# Editing a minibinder against a DUF1573 domain

The target is a DUF1573 domain-containing protein from Odoribacteraceae.

Target sequence: MYKIILSLLCILGYSCTAPKPDLVLSTSIYDFGILETNHIYKGAVIIKNAGKGVLKIQAVDPDCSCTDVSVTKKELSAGDTCLLKFIYNTHLKSGKYENYICITANTDSLVHILQINSLVDL

Starting binder: EREILELIAKAKSTSEIIRIAKKMRKNPGVDKEELIRRIRRVLREYPLSYRERIYLEIMLQLLEN

Modelled complex:
């Protein structure tokens, strides 16, 4: 009896947990520090799939047309990484800025946010 | 809650929602705790499109810091 149940449990065990992606950013805050106005600055953070399922990055959206954003991969196998790359234009900027990039993915938490800080023309 | 539903229905982009949440976050006249409670209630109790859920999740994350 229990020997048959034990064999069935081995077969059924792999079906108990669906593999899930898990998006992890190398940082949630990227600090450019002190920048000059009317310049272009490049930055990047690492996206890692720390889960066991395939991670699909569905969208990356900045809060401002001053920021251009891309990812080097949209589909990450378990344990794989890619870069979230952004180009920040300080045209007509002066002062302290907090900008945001929203990453939408097939994760249980749909939304992942990167904050970008800068001090322009101090 | 109707104000929140109208806001996410009218928003045309994720960037617009981020900008709105930033403005609410900076406004001392906004009761952020009450706004967070209302947004969570809408997420729980209303049928929302995928896009509308994303908009509310953005607002929550920016308001909660």
């Amino acid at each position: 009896m229990y020997k048959i149940i034990l064999s069935l449990l081995c077969i059924l065990g792999y079906s108990c947990t669906a593999p899930k992606p898990d998006l992890v950013l190398s940082t949630s805050i990227y600090d450019f520090g002190i920048l000059e106005t009317n310049h272009i600055y490049k930055g990047a953070v690492i996206i890692k799939n720390a889960g066991k399922g395939v991670l699909k990055i569905q969208a990356v959206d900045p809060d401002c047309s001053c920021t251009d954003v891309s990812v080097t991969k949209k589909e990450l196998s378990a344990g794989d990484t890619c870069l979230l790359k952004f180009i920040y234009n300080t045209h007509l900027k002066s002062g302290k800025y907090e900008n945001y990039i929203c990453i939408t993915a097939n994760t249980d938490s749909l939304v992942h946010i990167l904050q970008i800080n800068s001090l322009v023309d101090l | 809650e109707r104000e929140i539903l109208e806001l996410i229905a009218k928003a045309k982009s994720t960037s617009e929602i981020i900008r709105i949440a930033k403005k609410m976050r900076k406004n001392p006249g906004v009761d952020k705790e009450e706004l967070i409670r209302r947004i969570r209630r809408v997420l729980r109790e209303y049928p929302l499109s995928y896009r509308e859920r994303i908009y509310l999740e953005i607002m929550l994350q920016l308001l909660e810091n």

All structures and binding outcomes here are computed predictions, not experimental measurements.

## Arg19Gln and Gln61Glu

The binder's Arg19, in helix 2, hydrogen-bonds to the backbone of target Asp63. Its Gln61, in helix 4, lies against target Val111 and Ile113 and bonds to the Val111 backbone.

Together the edits are expected to reduce affinity. The candidate has no reliable docked structure, but a negative charge beside two hydrophobic side chains is a plausible liability.

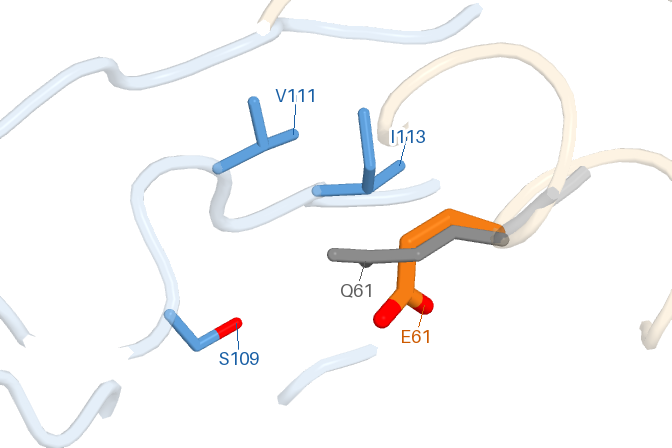
Gln61Glu near target Ser109, Val111 and Ile113, with the old side chain gray, the new one orange and target residues blue. Dashes in these pictures mark polar contacts in a single prediction; a bond that most other predictions lack is treated as absent in the text.

## Gln61Ile

Here only Gln61 changes, the polar residue lying over target Val111 and Ile113.

Predicted affinity rises, and this candidate becomes the incumbent. Ile61 gives up the hydrogen bond but keeps both neighbors, probably matching their greasy surface better. Binder Arg53 and Glu57 gain contacts with the target's Ser109–Leu110 loop, while Arg19 loses its bond to target Asp63.

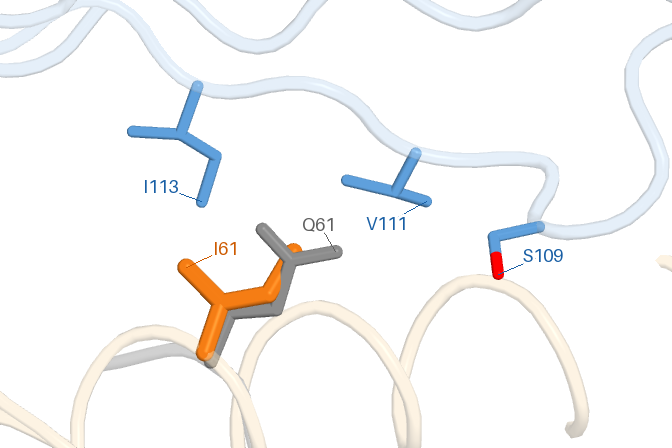
Gln61Ile with target Ser109, Val111 and Ile113.

## Ile54Val

Binder Ile54, in helix 4, rests against target Thr104, Leu110 and Val111.

Affinity is expected to stay about level, so the incumbent stands. The shorter valine loses Thr104 but holds the other two, suggesting that Thr104 matters less.

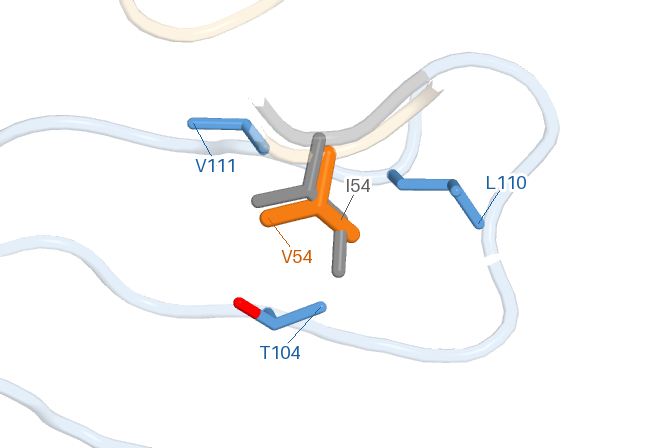
Ile54Val beside target Thr104, Leu110 and Val111.

## Ser15Gly and Arg40Glu

Binder Ser15, in helix 2, touches target Asp63 and hydrogen-bonds to its backbone. Arg40, in helix 3, has no lasting target contact.

The pair is expected to reduce affinity. Gly15 only grazes Asp63, and Glu40 stays clear of the target. Losing the serine's bond is a likely cost, though the charge reversal could contribute.

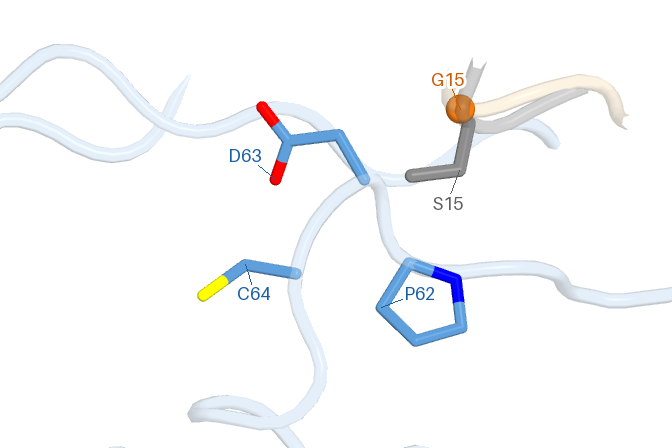
Ser15Gly next to target Pro62, Asp63 and Cys64.

## Thr14Pro and Ser15Gly

Binder Thr14, in helix 2, brushes target Asp61, while Ser15 bonds to target Asp63.

A large drop in affinity is predicted. Pro14 sits more firmly against Asp61, but Gly15 makes only faint contact with target Pro62 and Asp63. Two adjacent residues with low helix propensity may also unsettle helix 2.

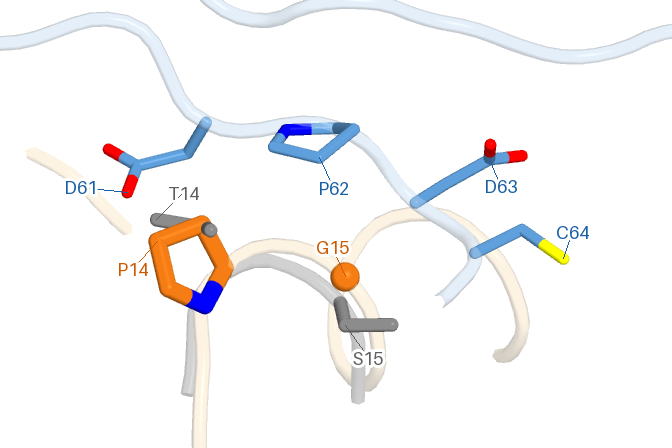
Thr14Pro and Ser15Gly with target Asp61, Pro62, Asp63 and Cys64.

## Thr14Pro

This candidate replaces Thr14, in light contact with target Asp61, and retains Ser15.

It is expected to reduce affinity, though less than the double edit, implying that glycine adds its own cost. Pro14 gains contact with Asp61 and binder Arg19 regains its bond, so the contacts don't explain the loss.

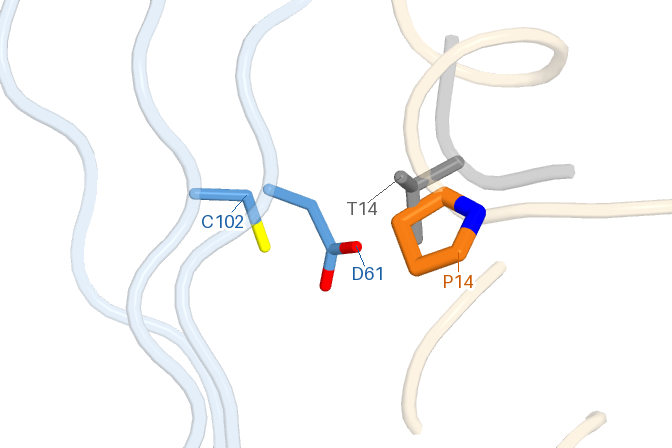
Thr14Pro near target Asp61 and Cys102.

## Ile58Leu and Leu62Met

In binder helix 4, Ile58 meets target Cys102 and Val111, and Leu62 meets target Tyr100 and Ile113.

These edits are expected to enhance affinity, and both enter the incumbent. Leu58 keeps the same partners, while Met62 retains only Tyr100. A subtler improvement in shape or helix stability may be responsible, and neither edit can be credited alone.

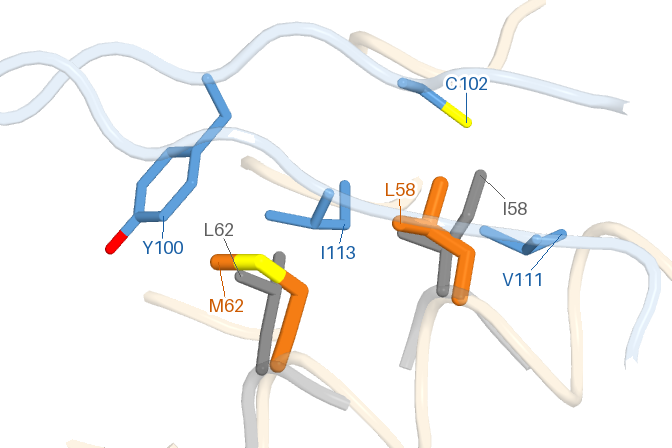
Ile58Leu and Leu62Met against target Tyr100, Cys102, Val111 and Ile113.

## Arg25Met and Leu58Tyr

Binder Arg25, in helix 2, forms a salt bridge with target Glu98 and a hydrogen bond to target Tyr100. Leu58 covers target Cys102 and Val111.

Computed affinity falls sharply, and no dependable binding mode emerges. Methionine cannot form the salt bridge, and tyrosine may be too bulky for the leucine's space.

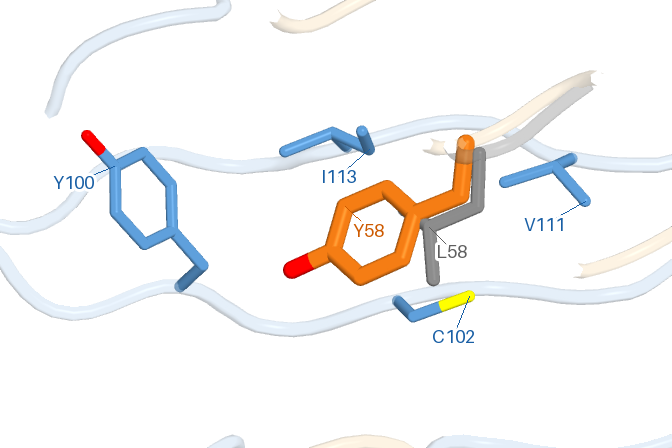
Leu58Tyr among target Tyr100, Cys102, Val111 and Ile113.

## Ile18Trp and Ile54Val

Binder Ile18, in helix 2, lies against target Asp63 and Tyr100. Ile54 touches target Thr104, Leu110 and Val111.

This combination is expected to reduce affinity greatly, leaving the binder's placement uncertain. Since Ile54Val was neutral on an earlier incumbent, suspicion falls on tryptophan crowding the interface.

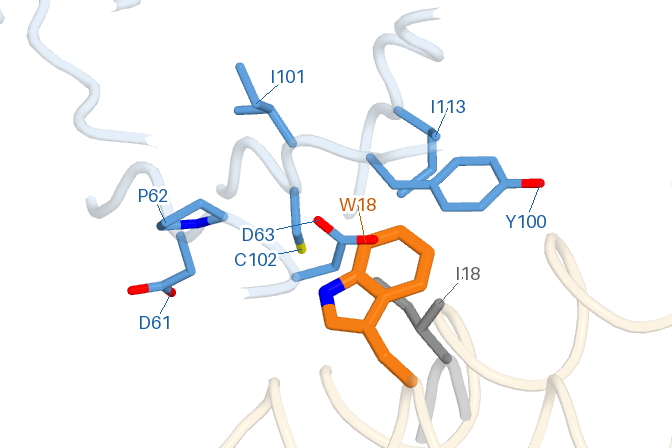
Ile18Trp surrounded by target Asp61, Pro62, Asp63, Tyr100, Ile101, Cys102 and Ile113.

## Arg25Ile and Ile61Asp

The binder's Arg25 engages target Glu98 and Tyr100, and its Ile61 covers target Val111 and Ile113.

Much weaker binding is predicted, with no trustworthy complex to inspect. Either edit could be responsible: one removes a salt bridge, and the other puts a short, acidic side chain on a hydrophobic patch.

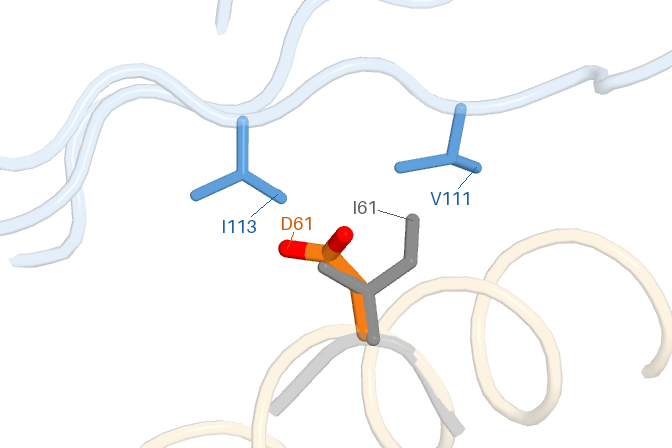
Ile61Asp facing target Val111 and Ile113.

## Ser15Tyr and Lys22Met

Binder Ser15 bonds to the target's Asp63 backbone. Lys22, also in helix 2, forms a salt bridge with Asp63, bonds to the target's Glu98 backbone and leans on its Tyr100.

The expected result is a steep loss of affinity. Tyr15 still touches Asp63 without the hydrogen bond, and Met22 merely skims Tyr100. This acidic region probably needs the polar partners that both edits remove.

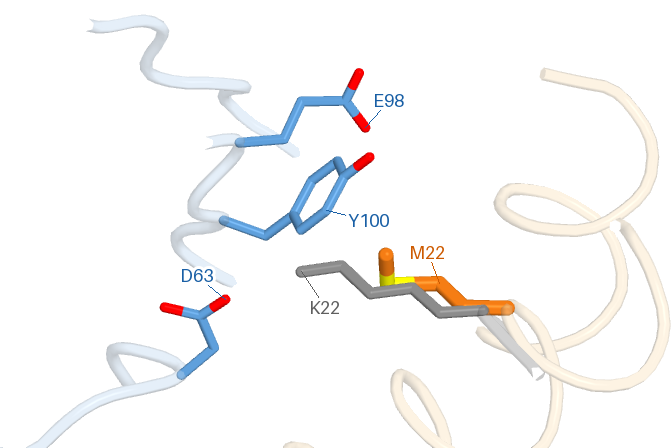
Lys22Met near target Asp63, Glu98 and Tyr100.

## Ile54Leu and Glu57Tyr

Binder Ile54 contacts target Thr104, Leu110 and Val111. One turn along, Glu57 lies against target Ser109, Leu110 and Val111, hydrogen-bonding to the backbone of the latter two.

The edits are expected to reduce affinity substantially. Leu54 keeps only Val111, and Tyr57 loses Ser109 and both bonds. Binder Arg53 and Leu58 also shed contacts, suggesting that helix 4 sits less snugly.

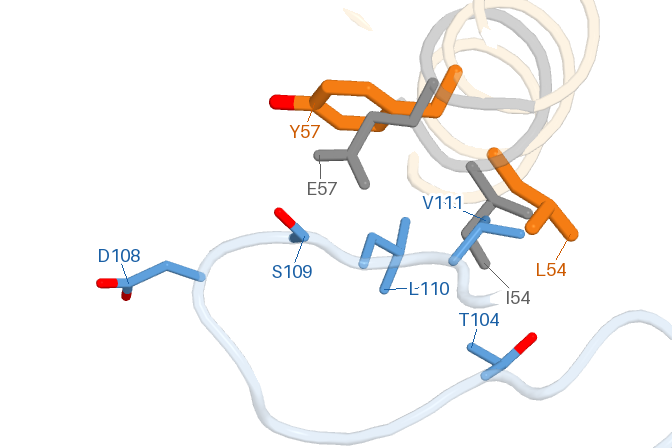
Ile54Leu and Glu57Tyr with target Thr104, Asp108, Ser109, Leu110 and Val111.

## Leu58Met

The single edit here is to binder Leu58, which rests on target Cys102 and Val111.

Predicted affinity drops a long way. Met58 keeps both partners, but binder Thr14 loses Cys102 and Lys22 loses its salt bridge to target Asp63. The longer, unbranched side chain may disturb how helix 2 sits, so hydrophobicity alone seems insufficient.

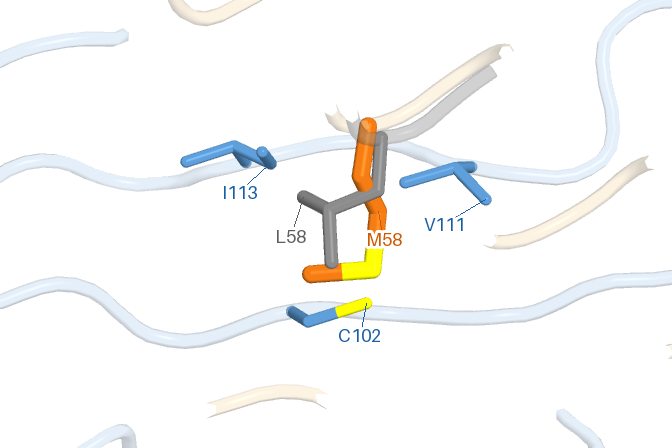
Leu58Met beside target Cys102, Val111 and Ile113.

## Asn27Asp and Asn65Gln

Binder Asn27 is a loop residue without persistent target contact. The C-terminal Asn65 hydrogen-bonds to target Gln115.

This candidate is expected to enhance affinity and takes over as the incumbent. Asp27 stays off the target, Gln65 lightly touches target Tyr100, Ile113 and Gln115, and binder Arg25 loses its bond to Tyr100. These contacts offer no clear reason for the gain.

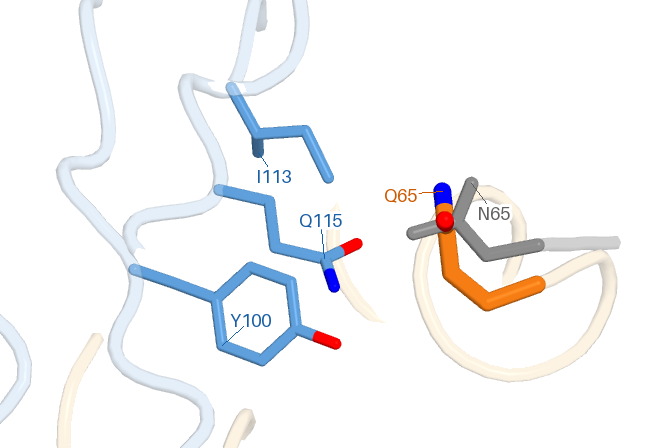
Asn65Gln near target Tyr100, Ile113 and Gln115.

## Glu1Asp and Thr14Pro

The binder's N-terminal Glu1 has no regular target contact, and Thr14 now rests against target Cys102.

A major reduction in affinity is expected. Asp1 remains away from the interface, while Pro14 touches target Asp61 and Cys102. Binder Ser15 moves its backbone hydrogen bond from target Asp63 to Pro62, hinting at a local shift.

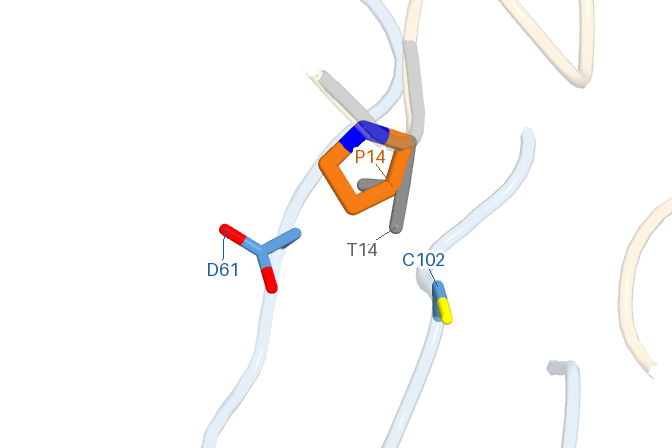
Thr14Pro beside target Asp61 and Cys102.

## Arg25Lys and Ile61Arg

Binder Arg25 pairs with target Glu98, and Ile61 spans target Val111 and Ile113.

Little change in affinity is predicted, and the incumbent stays. Lys25 loses the salt bridge and only grazes target Tyr100, so that bridge looks dispensable here. Arg61 keeps both hydrophobic partners, probably through its long aliphatic stem, and binder Gln65 gains a bond to target Gln115. Gains and losses may cancel.

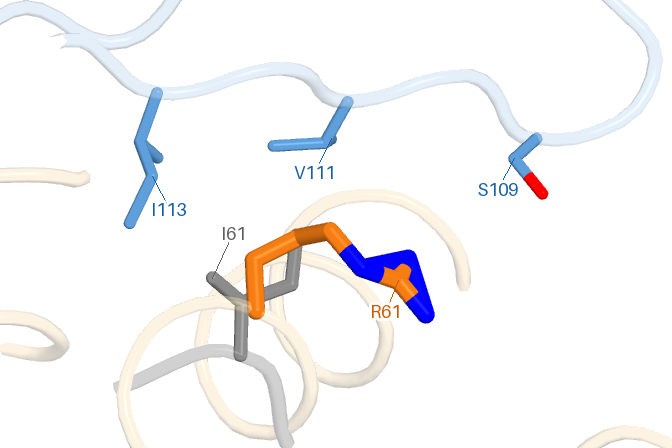
Ile61Arg with target Ser109, Val111 and Ile113.

## Thr14Pro without Glu1Asp

Binder Thr14, in contact with target Cys102, changes by itself on the current incumbent.

The edit is expected to reduce affinity markedly, so proline can account for the loss seen with Glu1Asp. Pro14 again touches target Asp61 and Cys102, and binder Ser15 again switches to target Pro62. Since proline also fares poorly without that switch, its rigid backbone or missing hydroxyl may be the common cause.

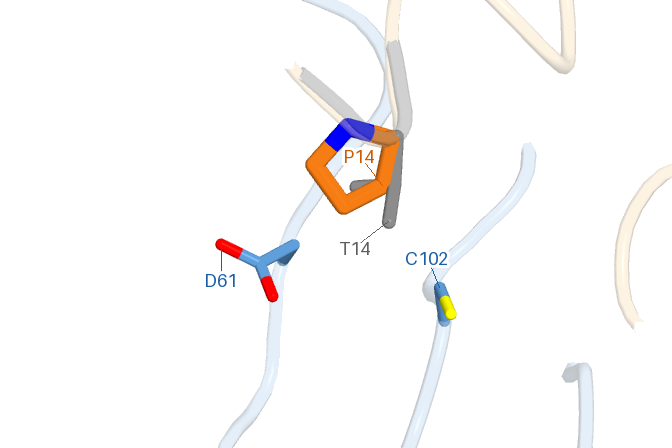
Thr14Pro alongside target Asp61 and Cys102.

## What this target wants from a binder

The best design carries Asn27Asp, Ile58Leu, Gln61Ile, Leu62Met and Asn65Gln. It has a confidently modelled interface and is expected to bind far more strongly than the starting binder.

Final binder: EREILELIAKAKSTSEIIRIAKKMRKDPGVDKEELIRRIRRVLREYPLSYRERIYLELMLIMLEQ

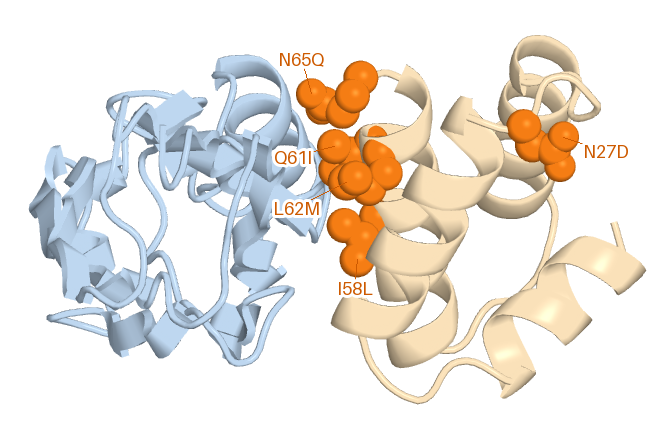
The final complex, with the target pale blue, the binder pale orange and side chains that differ from the start as orange spheres.

On binder helix 4, the predictions favor moderately sized hydrophobic residues over the target's Tyr100, Cys102, Leu110, Val111 and Ile113. That means isoleucine or valine at 54, leucine at 58 paired with methionine at 62, and isoleucine at 61, where arginine also appears tolerable. Glu57 adds hydrogen bonds to the target backbone. Binder Tyr50 and Arg53 flank target Leu110, with Tyr50 also bonding to target Gln58, though neither was varied.

On helix 2, they favor Thr14 against target Cys102, Ser15 bonding to the target's Asp63 backbone, and a compact Ile18 beside target Tyr100. Lys22 and Arg25 supply positive, hydrogen-bonding side chains near target Glu98.

The clearest things to avoid, by prediction, are proline at binder position 14 and methionine at 58, followed by glycine at 15. Aromatics at 15, 18, 57 or 58, acids at 61, leucine at 54 and nonpolar residues at 22 or 25 also look unfavorable, but each appears only alongside another edit.